# Changing a nanobody against a hemoglobin-like flavoprotein

The target was a hemoglobin-like flavoprotein from Roseobacteraceae, or possibly one domain of it. The binding site was mostly helical and spanned two stretches of the target. One ran from Met41 to Met56 and included a loop carrying Phe42, Gln43 and Asp45. The other ran from Lys75 to Gly85, where Leu79, Val80 and Phe84 lay among positively charged side chains.

Target sequence: MPPEQITIVQKSFQKVFLQKAEIANAFYEHLFASMPSARGMFQNDMQQQKEMFATMLVMTVRLLNRQDELAEVAKRLVLVHGRFGVTKDQFLLAGDAVVRALRDVLAEEFTPEVDAAWQQATQELVSRVAVMLPD

Starting nanobody sequence: QVQLQESGGGLVQAGGSLRLSCAASGSSLSNKLVGWYRQAPGKQRELVAVIHLSMIKYADSVKGRFTISRDNAKNTVYLQMDSLRPEDTAVYYCNAVDLIDEEYEYWGQGTQVTVSS

The two are predicted to dock like this:
């Protein structure tokens, strides 16, 4: 991933860092809209899940320029999602939901340049995880 | 070092209920991937239920009859088993996986569940 795109992702995320709970809310709304069956994977109380999503998002954005640490994040994502039977295609849909959530919260700040950078960042991480998940 | 202790097993008639407990010491279960597995004589150990944060999964054979839950204040994970059948007879094991600093699995000693017809 080009360093300029990493900078764009990190700068745009700084603008909405205090809204990370809103990003988590929007993520799960988009996830369940695109994959209604995913609701059966979760308890009704989503608070801990949303908090962990926000924490993982912050950490992942900070690590975009640290490939060895980002690889450890990917392994952790594979272990958890694999144990719950999340498929490759389901994880790709989750990646799409991340970008949609960022678009919702960044709003007018989500320029074509910001969109392209988030698409690339998400695609690289999600693809690294998805190839290790079952079909 | 995490230590897991299962309890709550026993003999029960078909259609009855049991509640298994997995109490942990040495570390918190709240961020761990915690599961119940079972092994009947001559069979492979199989996943029964797993919980992580808000995510839950059940084996198809127990859906609607078994419920996994967590009590973080007691550092304990439960398996409520309702509508028990003779084929549920097995040793039930608690498993925890540390996702942050170690990739190790921790296993309890197991508790026997016997369902008579």
């Amino acid at each position: 991933m080009p360093p300029e795109q990493i900078t764009i992702v990190q700068k745009s995320f700084q603008k909405v860092f205090l809204q990370k709970a809103e990003i988590a809310n929007a993520f799960y709304e988009h996830l369940f809209a695109s994959m209604p069956s995913a609701r059966g994977m979760f308890q009704n109380d989503m608070q801990q899940q949303k908090e962990m999503f926000a924490t993982m998002l912050v950490m992942t954005v900070r690590l975009l320029n640290r490939q060895d640490e980002l690889a450890e994040v990917a392994k952790r994502l594979v272990l958890v999602h694999g144990r719950f039977g999340v498929t490759k295609d389901q994880f790709l849909l989750a990646g799409d939901a991340v970008v949609r959530a960022l678009r919702d919260v960044l709003a007018e700040e989500f320029t074509p340049e910001v969109d392209a950078a988030w698409q690339q960042a998400t695609q690289e991480l999600v693809s690294r995880v998805a190839v290790m998940l079952p079909d | 070092q995490v230590q897991l202790q299962e309890s709550g097993g026993g003999l029960v008639q078909a259609g009855g209920s049991l509640r298994l407990s997995c109490a942990a010491s040495g570390s918190s279960l709240s961020n761990k991937l915690v599961g119940w597995y079972r092994q009947a004589p001559g069979k492979q150990r199989e996943l029964v239920a797993v919980i992580h944060l808000s995510m839950i999964k059940y084996a198809d054979s127990v859906k609607g009859r078994f419920t996994i839950s967590r009590d973080n204040a007691k550092n304990t994970v439960y398996l409520q088993m309702d509508s028990l059948r003779p084929e549920d007879t097995a040793v039930y094991y608690c498993n925890a996986v540390d996702l942050i600093d170690e990739e190790y699995e921790y296993w309890g000693q197991g508790t026997q569940v016997t369902v008579s017809s």

All structures and outcomes here were model predictions, and experiments might show different effects on binding. Residues are numbered sequentially along each chain, without an antibody numbering scheme. Each trial changed the working design, meaning the best nanobody so far, and was compared with it.

## Trial 1: L33Y and I56V

The binder's Leu33, in CDR1, rested against the target's Arg83 and Phe84. Its Ile56, in CDR2, touched target Gln43 and made a backbone hydrogen bond with Met41. With L33Y and I56V, computed binding went down, and neither was kept.

Both new residues retained the old contacts, and Val56 added target Phe42. However, the binder's framework residue Tyr37 lost its hydrogen bond to Arg83, perhaps because the larger Tyr33 crowded that arginine.

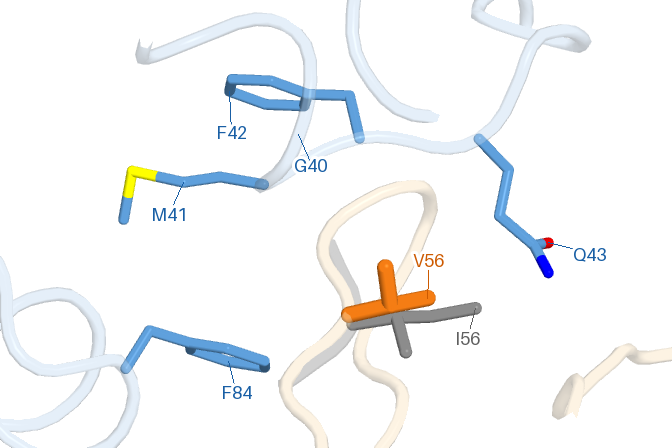
I56V is shown near target Met41, Phe42 and Gln43, with the old side chain gray, the new one orange and target residues blue. The close-ups each come from a single predicted structure, whose polar contacts are dashed; some don't hold up in repeat predictions, and the text doesn't count them.

## Trial 2: L53I and M55R

In CDR2, Leu53 lay against target Gln49 and Met52, while Met55 touched Phe42, Gln49 and Phe84. The variant with L53I and M55R was predicted to bind much more weakly and was dropped.

Ile53 added target Gln48, and Arg55 traded Gln49 for Met41. Several other contacts shifted, including the loss of binder Arg70's hydrogen bond to Gln48. A charge beside two phenylalanines may have been costly, though isoleucine's branching could also have disturbed the loop.

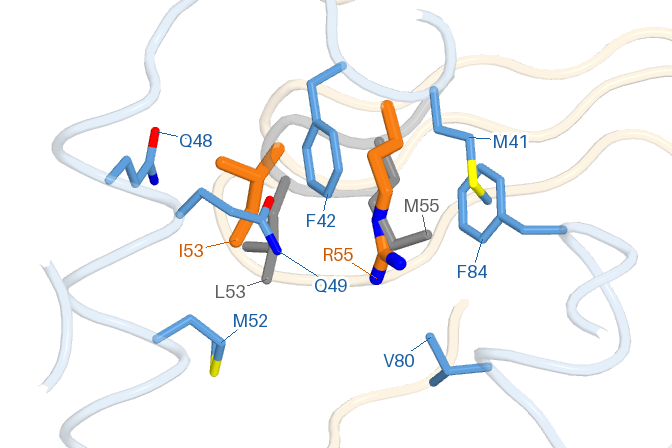
M55R and L53I are shown with target Phe42, Gln49, Met52 and Phe84.

## Trial 3: E103L and E105D

Neither Glu103 nor Glu105, both in CDR3, had a steady contact with the target. E103L and E105D together raised computed binding, and this variant became the working design.

Leu103 now leaned on target Arg76, while Asp105 still had no steady partner. An arginine's hydrocarbon stem offers a surface for nonpolar packing, which may explain the gain, although the two changes were not separated.

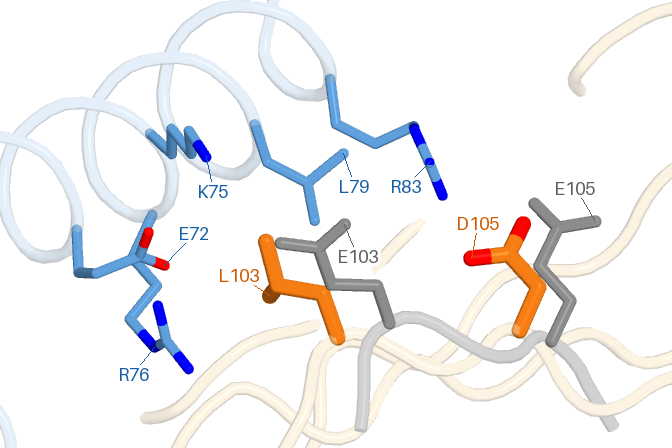
E103L and E105D are shown near target Arg76, Leu79 and Arg83.

## Trial 4: M55A

M55A cut back the binder methionine that touched target Phe42, Gln49 and Phe84. Computed binding stayed about the same, and the working design kept Met55.

Ala55 still reached both phenylalanines but lost Gln49, and elsewhere binder Asp105 formed a salt bridge with target Arg83. The full length of methionine seemed dispensable here.

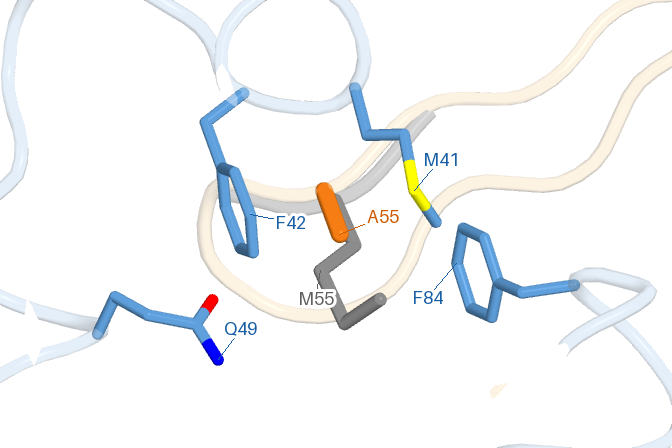
M55A is shown with target Phe42, Gln49 and Phe84.

## Trial 5: D101L

The binder's Asp101, in CDR3, hydrogen-bonded to target Arg76 through its backbone. D101L left the nanobody about as likely to bind, by the model, and was not adopted.

Leu101 made the same bond. A backbone interaction can survive a very different side chain, which probably explains why removing the negative charge mattered so little.

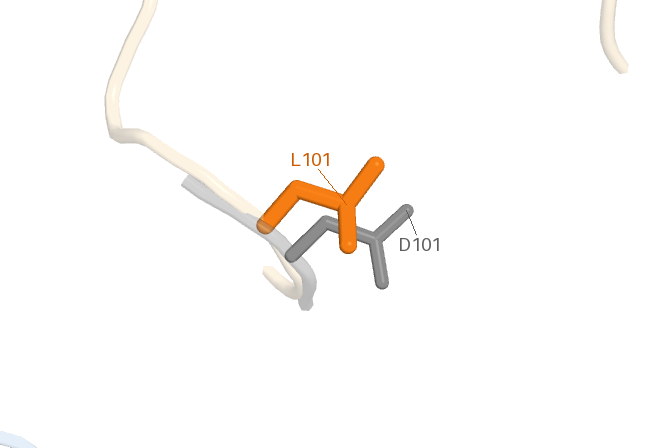
D101L is shown with no target residue close enough to be drawn.

## Trial 6: V50M and N95G

Val50, in CDR2, sat against target Arg83 and Phe84, and Asn95, in CDR3, only grazed Arg83. V50M with N95G was predicted to bind more weakly, so the working design stood.

Met50 kept both contacts, while Gly95 had no steady one. Binder Lys57 and Asn72 gained hydrogen bonds, but Tyr37 lost its bond to Arg83 and Leu103 left Arg76. The longer methionine may have displaced Arg83, and glycine may have loosened the base of CDR3.

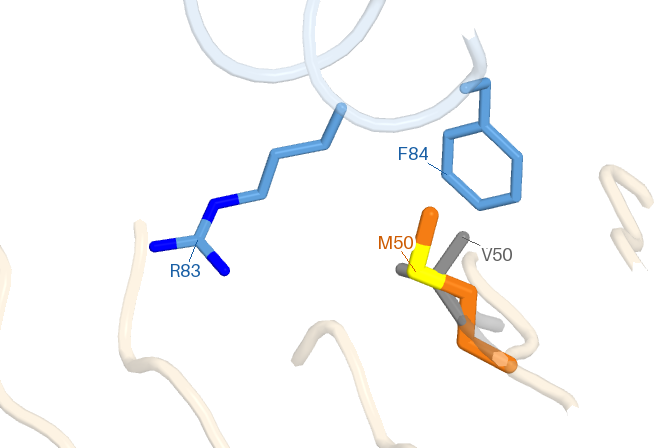
V50M is shown beside target Arg83 and Phe84.

## Trial 7: L33N and L53Y

Binder Leu33 covered target Arg83 and Phe84, and Leu53 met Gln49 and Met52. L33N and L53Y made the nanobody far less likely to bind, by the model, and both were discarded.

The variant had no reliable predicted placement, so its contacts could not be read. Losing a nonpolar partner for Phe84 or forcing a ring against Met52 could each have contributed.

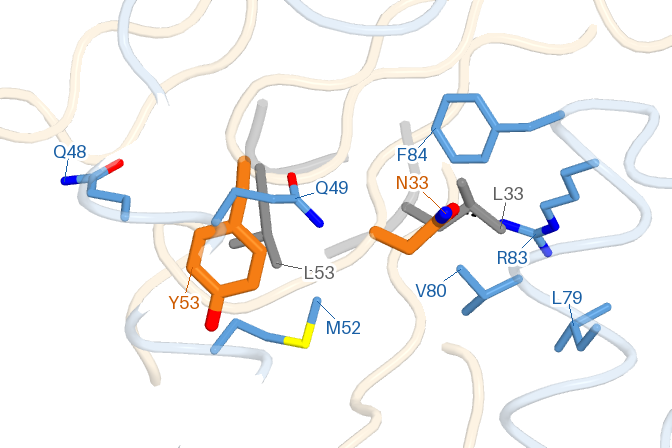
L53Y and L33N are shown with target Gln49, Met52, Arg83 and Phe84.

## Trial 8: S54L and K57Y

Ser54, in CDR2, hydrogen-bonded with the backbones of target Gln43 and Asp45 and, through its own backbone, with Gln49. Nearby Lys57 lay on target Phe84. Computed binding fell sharply with S54L and K57Y, and neither was retained.

Again the model could not place the nanobody with confidence. Leucine lacks serine's hydroxyl and needs more room, so it plausibly disrupted this polar network, but Tyr57 may have shared the blame.

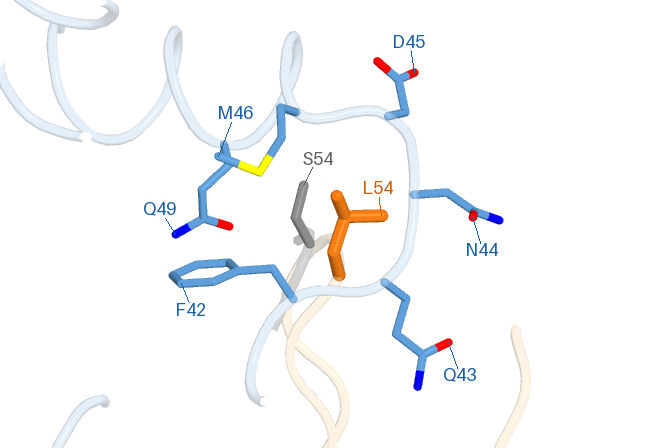
S54L is shown among target Gln43, Asp45, Met46 and Gln49.

## Trial 9: K57Q and L103N

Binder Lys57 touched target Phe84, and Leu103 touched Arg76. Combining K57Q and L103N gave much weaker predicted binding, so the working design kept both residues.

Gln57 stayed on Phe84, whereas Asn103 only brushed target Glu72, Arg76 and Leu79. Binder Val50 lost Arg83, though Ile100 gained contacts. The result was consistent with a need for nonpolar packing at 103, without excluding a cost from changing the lysine.

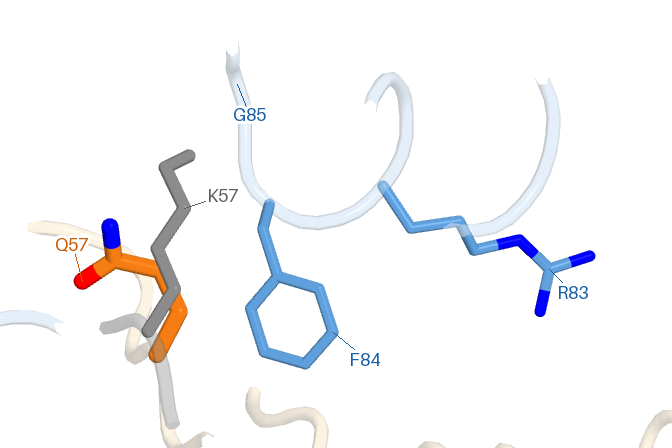
K57Q is shown near target Arg83, Phe84 and Gly85.

## Trial 10: V50M and I56M

V50M was now paired with I56M. The valine had contacted target Arg83 and Phe84, and the isoleucine Met41 and Gln43. Computed binding went down, and the pair was set aside.

Binder Met56 preserved the backbone bond to Met41 and added Phe42. Met50 kept its partners but, as in trial 6, Tyr37 lost its bond to Arg83 and Leu103 left Arg76. That repetition pointed toward Met50 as the likely cause.

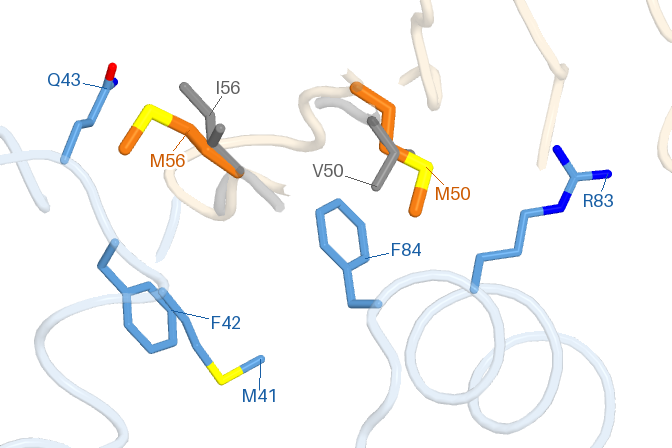
I56M and V50M are shown with target Met41, Phe42, Gln43, Arg83 and Phe84.

## Trial 11: V97L and D101L

In CDR3, Val97 packed against target Leu79, and Asp101 made its backbone bond to Arg76. With V97L and D101L the nanobody was less likely to bind, by the model, and the variant was dropped.

Leu97 lost Leu79 and only skimmed Arg83, while Leu101 was left barely in reach of Arg76. Binder Leu103 did pick up Leu79. Since D101L alone had been neutral, the likelier cause was a poor fit of the larger residue at 97.

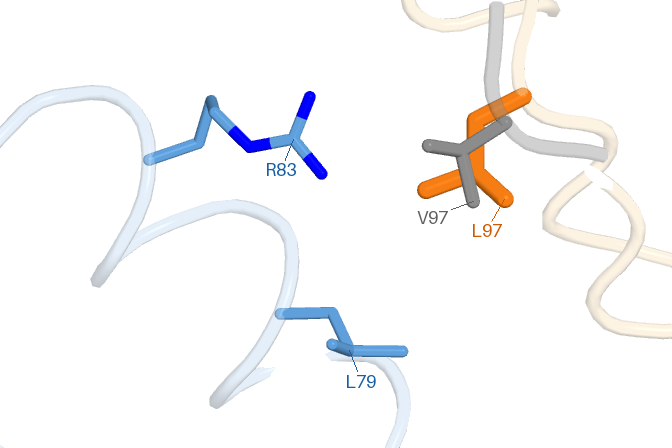
V97L is shown with target Leu79 and Arg83.

## Trial 12: H52F and D101K

His52, in CDR2, lay against target Val80 and Phe84, while Asp101 still bonded to Arg76. The nanobody carrying H52F and D101K was predicted to bind more tightly and became the working design.

Phe52 kept both contacts and added the target's Met52, and Lys101 retained the backbone bond. Binder Leu33 gained Leu79 and Ile100 gained Met52, while Val50 lost Arg83 and Ser54 swapped a hydrogen bond with Asp45 for another with Gln49. A nonpolar ring probably suited this hydrophobic patch better than histidine, although H52F was never tested alone.

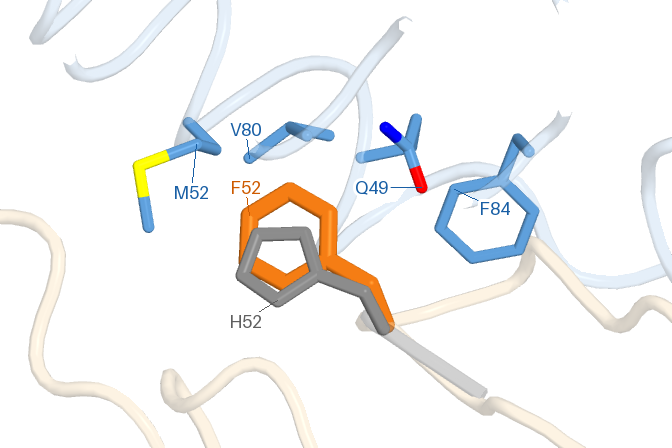
H52F is shown with target Met52, Val80 and Phe84.

## Trial 13: S54L and I56S

Binder Ser54 hydrogen-bonded to target Gln43 and Gln49, and Ile56 bonded to Met41 and touched Gln43. S54L with I56S sent computed binding steeply down, and neither was carried forward.

Those hydrogen bonds all disappeared. Leu54 lay against target Asn44 and Asp45, Ser56 only grazed Phe84, and binder Leu33 lost Phe84. CDR2 had apparently slipped from its backbone pairing, and a second large loss with S54L suggested that leucine fitted poorly there.

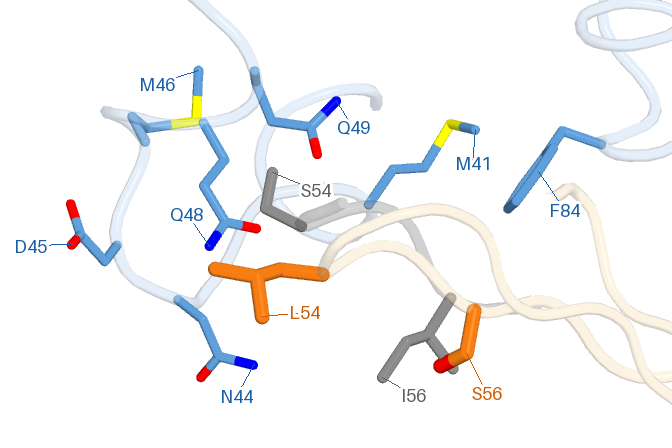
S54L and I56S are shown near target Met41, Asn44, Asp45, Gln49 and Phe84.

## Trial 14: V97D and D105Y

Binder Val97 touched target Leu79, and Asp105 by now formed a salt bridge with Arg83. After V97D and D105Y, the nanobody was predicted to bind far more weakly, leaving the working design unchanged.

Asp97 remained against Leu79, but Tyr105 had no steady contact. Placing a charge on a leucine and removing a salt bridge were both plausible costs, apparently not offset by binder Leu47 and Val50 gaining Arg83.

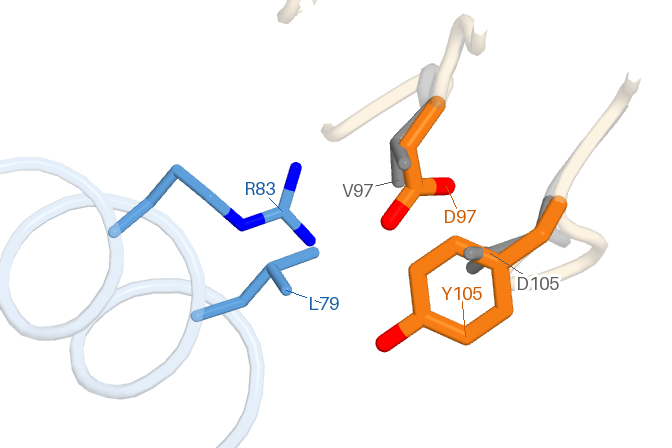
V97D and D105Y are shown with target Leu79 and Arg83.

## Trial 15: V50W and L103R

Binder Val50 contacted target Phe84, and Leu103 rested on Lys75 and Arg76. V50W and L103R made binding much less likely, by the model, and were discarded.

Trp50 touched Arg83 and Phe84, but binder Tyr37 lost its hydrogen bond again, and Leu33 lost Leu79 and Val80. Arg103 had no steady partner. Crowding at 50 and repulsion between Arg103 and the target's positive charges were both likely contributors.

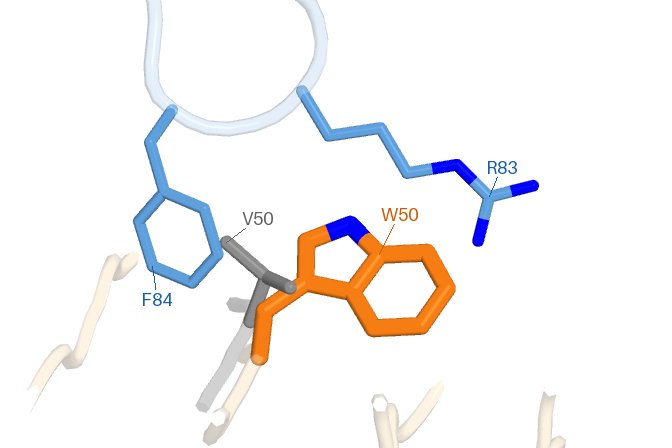
V50W is shown beside target Arg83 and Phe84.

## Trial 16: I100L

Ile100, in CDR3, lay against the target's Met52. Computed binding went up with I100L alone, and the change was kept.

Leu100 touched the same methionine, so the contacts did not explain the gain. Leucine branches farther from the backbone and may simply have fitted this surface better.

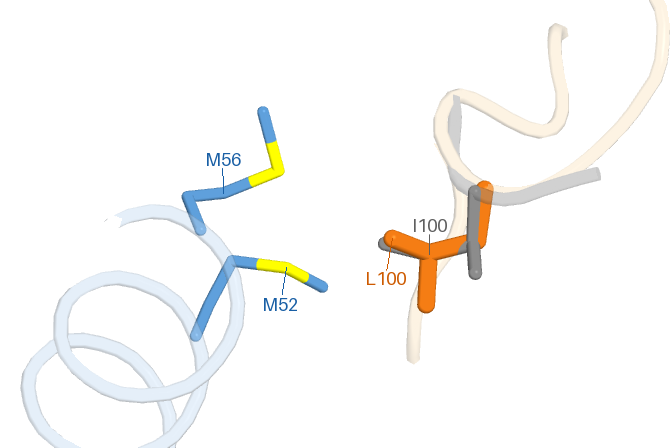
I100L is shown near the target's Met52 and Met56.

## The final design

The best design came from trial 16 and carried H52F, I100L, D101K, E103L and E105D. It was predicted to bind far more tightly than the starting nanobody, with a confidently modelled interface.

Final sequence: QVQLQESGGGLVQAGGSLRLSCAASGSSLSNKLVGWYRQAPGKQRELVAVIFLSMIKYADSVKGRFTISRDNAKNTVYLQMDSLRPEDTAVYYCNAVDLLKELYDYWGQGTQVTVSS

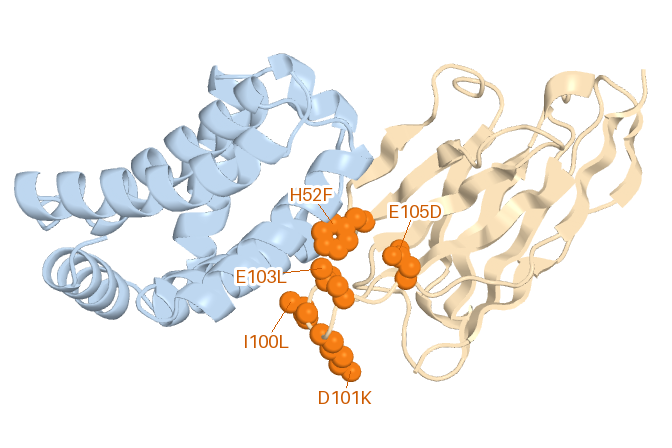
The whole final complex is shown with the target pale blue, the binder pale orange and side chains that differ from the start as orange spheres.

## What this target wants from a binder

The predictions favored nonpolar side chains over the target's Met52, Leu79, Val80 and Phe84. The binder supplied Leu33, Val50, Phe52, Leu53, Val97, Leu99 and Leu100, with Leu103 against Arg76. Most changes came in pairs, so single-position preferences remained inferences, except for leucine over isoleucine at 100.

Polar contacts held the edges. Binder Ser54 and Ile56 paired with the target backbone at Gln43 and Met41, and a small polar residue seemed to suit 54. Binder Tyr37, Asn95 and Asp105 engaged target Arg83 through hydrogen bonds and a salt bridge. Position 101 worked through its backbone and tolerated varied side chains, while 55 accepted alanine as well as methionine.

The predictions argued against extra bulk at binder positions 33 and 50, which repeatedly coincided with losing Tyr37's bond to Arg83. They also disfavored variants with leucine at 54, leucine or aspartate at 97, arginine at 55, or asparagine or arginine at 103.